Target, a bacterial PIN domain-containing protein: MELMLDNNIVLDHIQRREPFYELSRRACLLGIVGEANTYISVSMLTDLFYLLRKDFGSNGAQAMLENNLSFLKLVSVTPEDAQVALRARWNDFEDCLVARCAEKIGADYIVTRNVKDFAASKVEAVTPEELFARLEQQGFIYEEIDW

Starting nanobody: QVQLQESGGGLVQAGGSLRLSCAASGNIFSINSIGWYRQAPGKERELVASILRRGLIYYADSVKGRFTISRDNAKNTVYLQMNSLKPEDTAVYYCAAAVEPILIDDVGKPSAYDYWGQGTQVTVSS

A model of the two together, with the target as the first chain:
């Protein structure tokens, strides 16, 4: 299962953002434990750094990002990707780049809190709640188990 | 090396219950997933239930709502509680464990599991 993660899903996990933390953490956990492949675009790193620097400083933010790359696979953003996204004329250019990257990796889903922002995406967007509902239909339930 | 030992099989009437146990020993900290397969006479092995590493649990449609997989960490034992048993549940039940994390797409593939128990017979009479 290939999952393109939106910035807010990653930030919810890293910064423990309530009330979203638990479900966004569960989505990230699939990548952390190797049950799914989880992705972000390279362009998302600059946005994540900007937001994390406010709370953790430059060295702290970079250390946190480096640690999270153990499970977050990076997707390159090329000049062609930028040109394709600009021609698409989405209201949010950055979301269009995310959707473009999701197409390039053959993602099963884009995981986001704001599904409407991806309405024009060829790759289906789901909330973390919707993701786990889809998994439940496939026979999977989430239950935190101690190893 | 990991050893798996199943127990708790037997004969039970339709509608009855059994609890299977899978005791793990050896290098148990290397295990990422433990599950239960079954094989009926003349049929291929099928995954019944699996506990993946960090709280994702799989159930086959045929057992969903009737079977519950659980773990006792203190005993390094995985259980399969089987309720509302049907004659169709008659099979040899095998415990299986994986060292590598199992992708959601691969959970039903026997090749994803590195260690297998000897099996325990479950027979459900009508």
């Amino acid at each position: 299962m290939e999952l393109m993660l939106d910035n807010n899903i990653v930030l919810d996990h890293i910064q423990r953002r309530e009330p979203f933390y638990e479900l966004s953490r569960r989505a990230c956990l699939l990548g952390i434990v190797g049950e799914a492949n989880t992705y972000i675009s390279v362009s998302m790193l600059t946005d994540l750094f900007y937001l994390l620097r406010k709370d953790f400083g430059s060295n702290g933010a970079q250390a946190m990002l480096e640690n999270n790359l153990s499970f977050l696979k990076l997707v390159s953003v090329t000049p062609e990707d930028a040109q394709v996204a600009l021609r698409a004329r989405w209201n949010d250019f950055e979301d269009c780049l995310v959707a473009r990257c999701a197409e390039k990796i053959g993602a099963d889903y884009i995981v986001t809190r704001n599904v409407k922002d991806f309405a024009a995406s060829k790759v289906e967007a789901v909330t973390p709640e919707e993701l786990f509902a889809r998994l439940e239909q496939q026979g999977f339930i989430y239950e935190e188990i101690d190893w | 090396q990991v050893q798996l030992q199943e127990s708790g099989g037997g004969l039970v009437q339709a509608g009855g219950s059994l609890r299977l146990s899978c005791a793990a020993s050896g290098n148990i900290f290397s295990i990422n997933s433990i599950g239960w397969y079954r094989q009926a006479p003349g049929k291929e092995r099928e995954l019944v239930a699996s506990i993946l590493r960090r709280g994702l649990i799989y159930y086959a449609d045929s057992v969903k709502g009737r079977f519950t997989i659980s773990r006792d960490n203190a005993k390094n034992t995985v259980y399969l509680q089987m309720n509302s048993l049907k004659p169709e549940d008659t099979a040899v039940y095998y415990c299986a464990a994986a060292v590598e994390p199992i992708l959601i797409d691969d959970v039903g593939k026997p090749s994803a599991y590195d260690y297998w128990g000897q099996g325990t017979q479950v027979t459900v009479s009508s």

Residues are numbered sequentially along each chain, not by an antibody scheme. All structures and changes in binding here come from computation, with nothing measured.

The site combines the target's C-terminal stretch with its residues 30 to 36 and M1. The nanobody's CDR2 runs alongside that stretch like a β-strand, with G55, I57 and Y59 making backbone hydrogen bonds to target E143, I141 and G139. Nanobody L52, L56, Y58, I104 and V107 gather around target F140, while CDR3 also reaches target E35 and M1. Each step mutates the parent sequence, the best design so far, and is compared with it.

## Step 1: N32→K and V107→I

Together, N32→K and V107→I give a better predicted binder. In CDR1, K32 only grazes target W147, as the asparagine does. In CDR3, I107 keeps the valine's contact with target F140, and its extra carbon may cover the ring more fully. Nanobody I51 also comes to rest against W147. Neither mutation can be credited alone, and both enter the parent sequence.

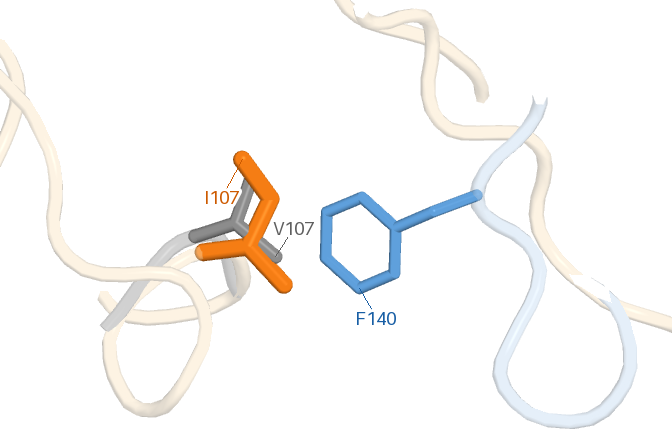
V107→I beside target F140, with the old side chain in gray, the new one in orange and target residues in blue. Throughout, dashed lines are the polar contacts of just the one model drawn; the discussion ignores those that don't recur across predictions.

## Step 2: G55→V and D105→N

Predicted affinity decreases with G55→V and D105→N. In CDR2, V55 retains the backbone bond to target E143 and adds packing against target L29, V33 and Y142. In CDR3, N105 removes a negative charge near target D108, but loses the hydrogen bond to the backbone of target M1. That loss or the valine's bulk could be responsible. Neither mutation is kept.

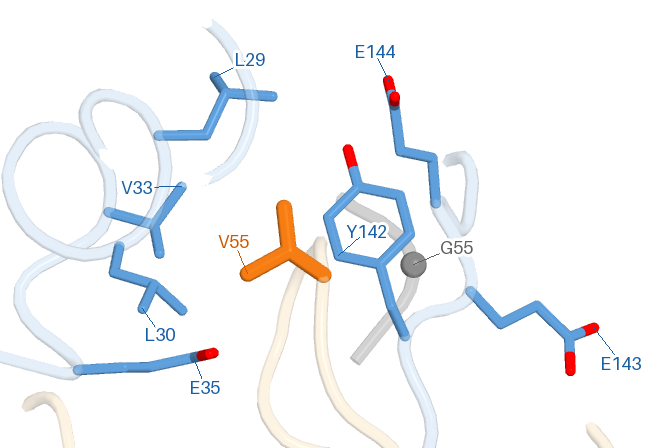
G55→V among target L29, V33, Y142 and E143.

## Step 3: I34→L and P101→R

With I34→L and P101→R, the modelled interaction gets much weaker. In CDR1, I34 rests against target W147, whereas leucine finds no stable contact. In CDR3, P101 lies against target V33 and G34, but arginine merely brushes V33. Both positions lose packing, and removing the proline may also loosen the loop. The parent sequence stands.

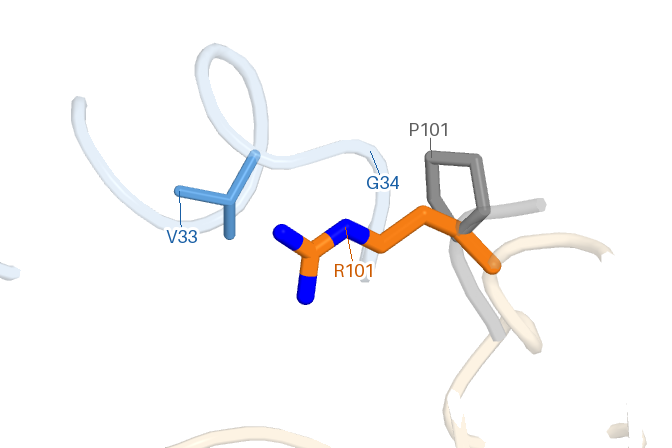
P101→R near target V33 and G34.

## Step 4: S33→M

S33→M ranks worse and is dropped. Despite its length, this CDR1 methionine stays at the fringe of target W147, like the serine. CDR2 contacts shift: L56 gains target L30 and Y142, while R53 loses target V33 and I57 loses its packing on target I141. The effect may therefore be indirect.

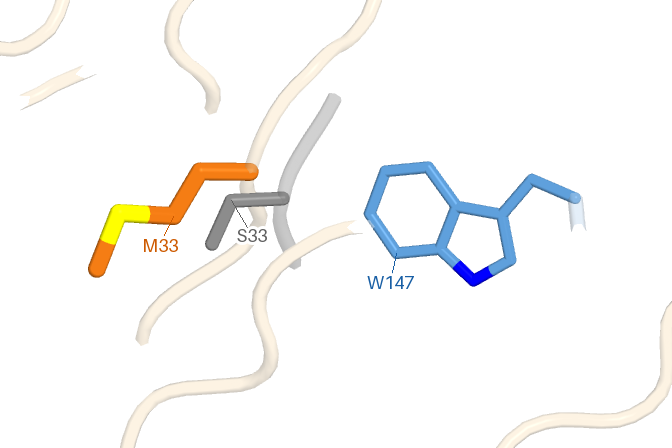
S33→M near target W147.

## Step 5: I31→V and R53→S

Predicted affinity is about the same with I31→V and R53→S. In CDR1, V31 turns a marginal contact with target W147 into packing and a backbone hydrogen bond. In CDR2, S53 preserves the arginine's contacts with target V33 and E35 and adds another hydrogen bond to E35. Nanobody I57, however, stops packing against target I141. The new bonds bring no net gain, and the pair is not kept.

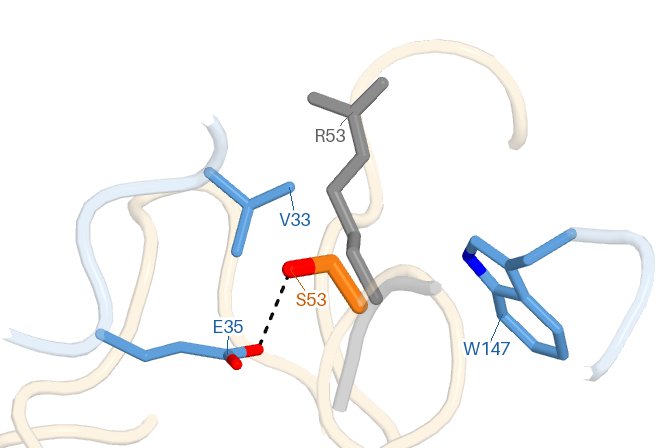
R53→S with target V33, E35 and W147.

## Step 6: R54→K

R54→K leaves the modelled interaction essentially unchanged. The CDR2 lysine keeps the positive charge and the contact with target V33, and also reaches target L29. Both side chains have a hydrocarbon stem that can lie against nonpolar residues, which may make them interchangeable here. The parent sequence keeps R54.

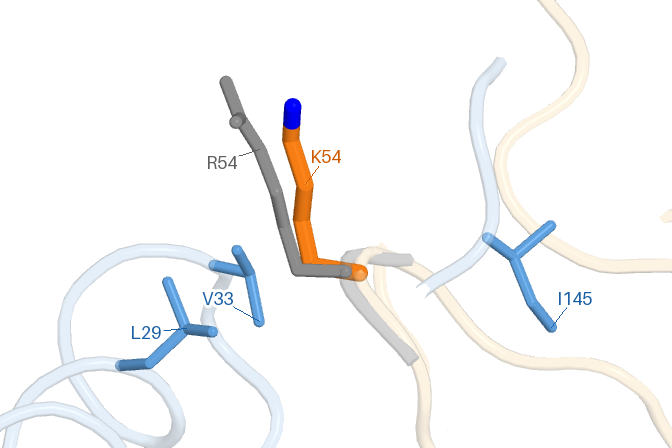
R54→K near target L29, V33 and I145.

## Step 7: I104→V

I104→V ranks about level with the parent sequence. This CDR3 position touches target M1, L135 and F140 and pairs its backbone with target E35. Valine preserves all of this and also packs against E35, so a slightly smaller branched hydrophobe seems sufficient. With no gain, I104 stays.

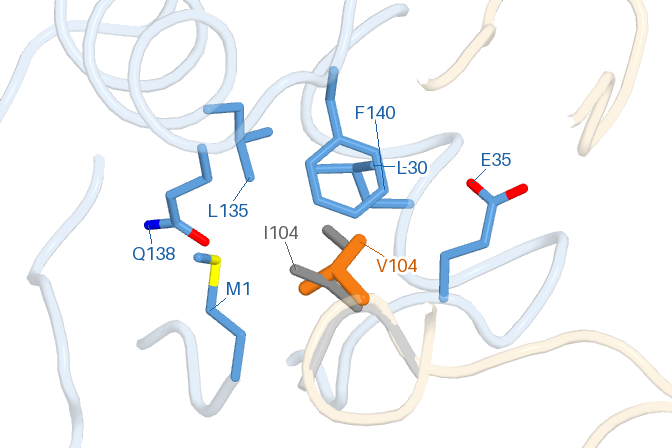
I104→V among target M1, E35, L135 and F140.

## Step 8: I31→V

On its own, I31→V makes little difference to predicted affinity and is not adopted. Valine, like isoleucine, only skims target W147, and nanobody R53 loses its packing against target V33. The closer W147 contact of step 5 does not recur, so valine alone apparently does not secure it.

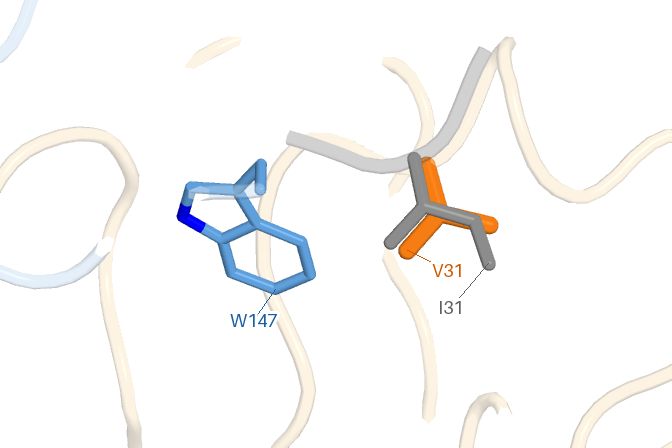
I31→V beside target W147.

## Step 9: D105→L

D105→L yields a far poorer predicted binder and is discarded. The aspartate packs against target M1 and hydrogen-bonds to its backbone, while the leucine variant cannot be placed reliably on the target. Leucine's side chain cannot make that bond, which asparagine also loses in step 2. The bond therefore seems worth more than relief from the like charge of target D108.

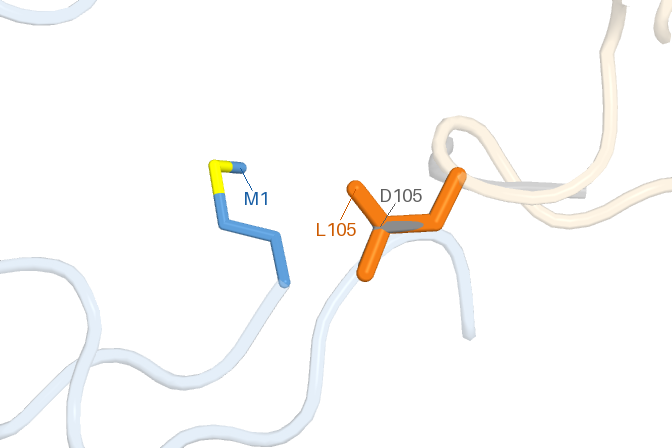
D105→L next to target M1.

## Step 10: Y58→F

The modelled interaction gets weaker with Y58→F. Removing the hydroxyl leaves this CDR2 ring against target G139 and F140, and the one contact lost is between nanobody R53 and target V33. That also disappears in step 8 at no apparent cost, so the contacts do not explain the decline. Y58 is retained.

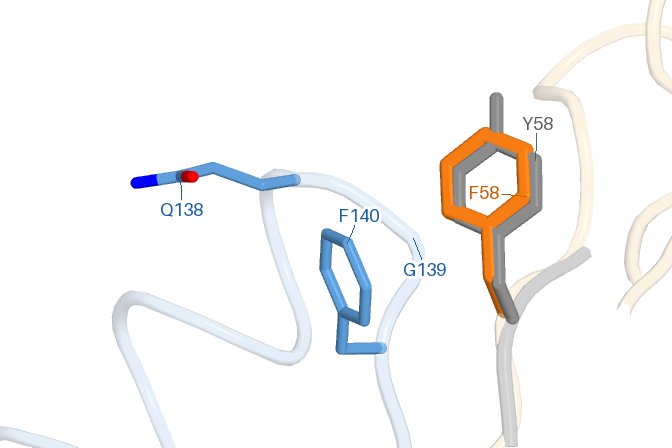
Y58→F beside target Q138, G139 and F140.

## Step 11: I57→V

With I57→V, predicted affinity holds roughly steady. The backbone bond to target I141 survives, while side-chain packing moves from target I141 and E143 to I145. Both residues are β-branched and suit an extended strand, which may matter more than their exact neighbours. The parent sequence is unchanged.

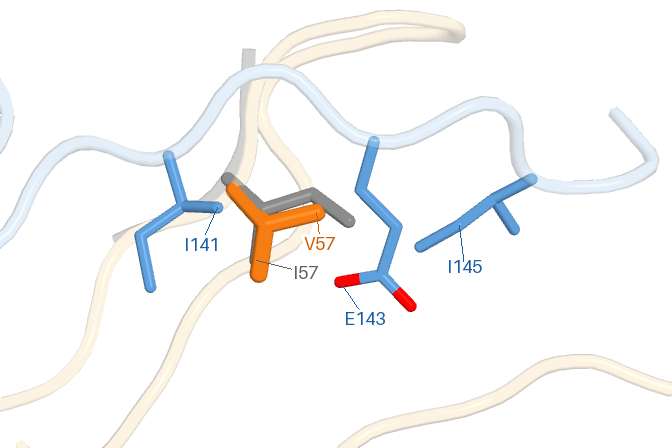
I57→V with target I141, E143 and I145.

## Step 12: L56→Y and Y58→N

The combination of L56→Y and Y58→N ranks far worse and is set aside. In the parent sequence, both CDR2 residues press against target F140, and Y58 also covers target G139. The variant has no trustworthy docked structure. Tyrosine could be too large at 56, or asparagine too small and polar at 58, but this step cannot separate the two.

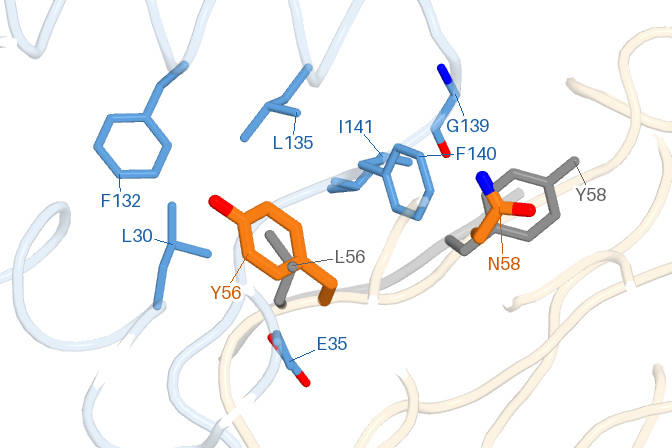
L56→Y and Y58→N around target L30, L135, G139 and F140.

## Step 13: G55→K and I104→N

Predicted affinity decreases sharply with G55→K and I104→N, and the binding geometry becomes uncertain. Lysine puts a long, charged chain where G55 pairs its backbone with target E143. Asparagine brings a polar amide to the hydrophobic patch of target M1, L135 and F140 that I104 occupies. Either could disrupt the interface, and neither is carried forward.

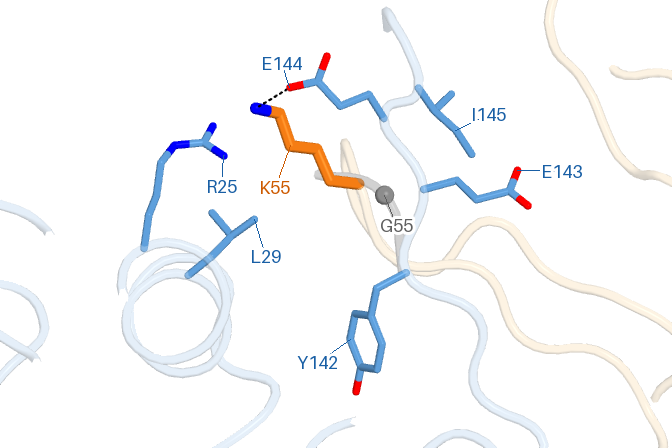
G55→K near target R25, L29, Y142 and E143.

## Step 14: G55→A

G55→A makes the modelled interaction stronger and joins the parent sequence. Alanine keeps the backbone bond to target E143, adds another to target E35, and sets its methyl against target L29 and Y142. Next door, nanobody R54 gains backbone bonds to target E35 and I145, and L56 gains target L30, although I57 and P101 lose some packing.

A methyl probably fills a small gap and steadies the loop. Valine makes similar packing contacts in step 2, but its pairing with D105→N leaves open whether that much bulk is tolerated.

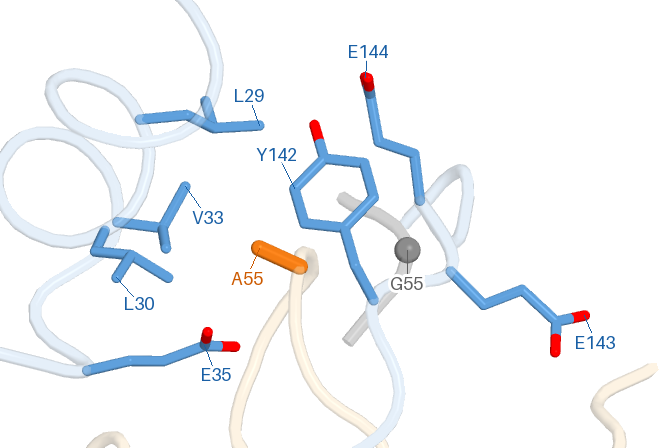
G55→A among target L29, E35, Y142 and E143.

## Step 15: I34→V

I34→V produces a better predicted binder and is kept. Both residues pack against target W147, so the contacts alone do not account for the gain. Valine may fit more comfortably while preserving the β-branch missing from the leucine of step 3, which loses this contact in a double mutant.

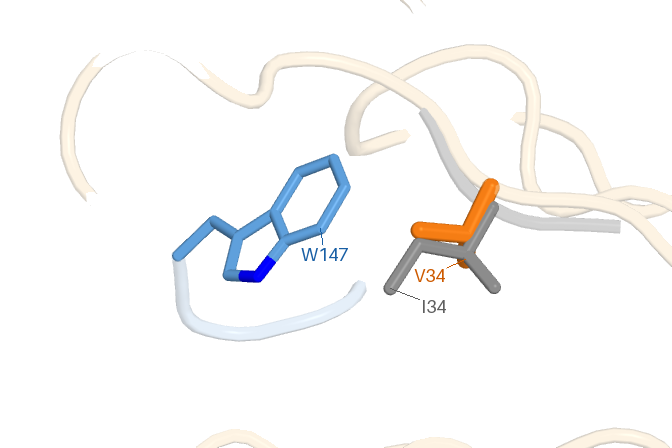
I34→V against target W147.

The best design overall carries N32→K, I34→V, G55→A and V107→I. It is a far better predicted binder than the starting nanobody, with a confidently modelled interface.

Final sequence: QVQLQESGGGLVQAGGSLRLSCAASGNIFSIKSVGWYRQAPGKERELVASILRRALIYYADSVKGRFTISRDNAKNTVYLQMNSLKPEDTAVYYCAAAVEPILIDDIGKPSAYDYWGQGTQVTVSS

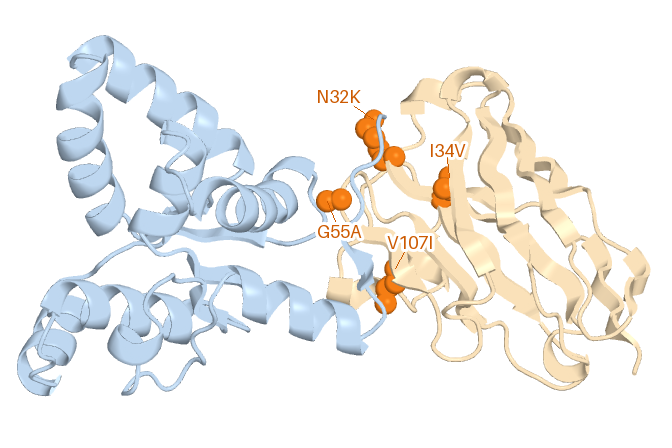
The final complex, with the target in pale blue, the nanobody in pale orange and side chains that differ from the start as orange spheres.

## What this target wants

The predictions favor a CDR2 that pairs backbone to backbone with target G139 through I145. Along that loop, they favor alanine at nanobody position 55, isoleucine or valine at 57, and tyrosine at 58. Around target F140, the best model places the hydrophobic side chains of nanobody L52, L56, I104 and I107, with valine also acceptable at 104.

At the edges, the predictions favor valine at nanobody position 34 against target W147, and aspartate at 105 to hydrogen-bond with target M1. Positions 31, 53 and 54 tolerate the substitutions tried.

The clearest things to avoid are leucine at nanobody position 105, methionine at 33 and phenylalanine at 58. Polar replacements around target F140, large residues at nanobody 55 or 56, and loss of nanobody P101 also look risky, though that evidence comes only from paired mutations.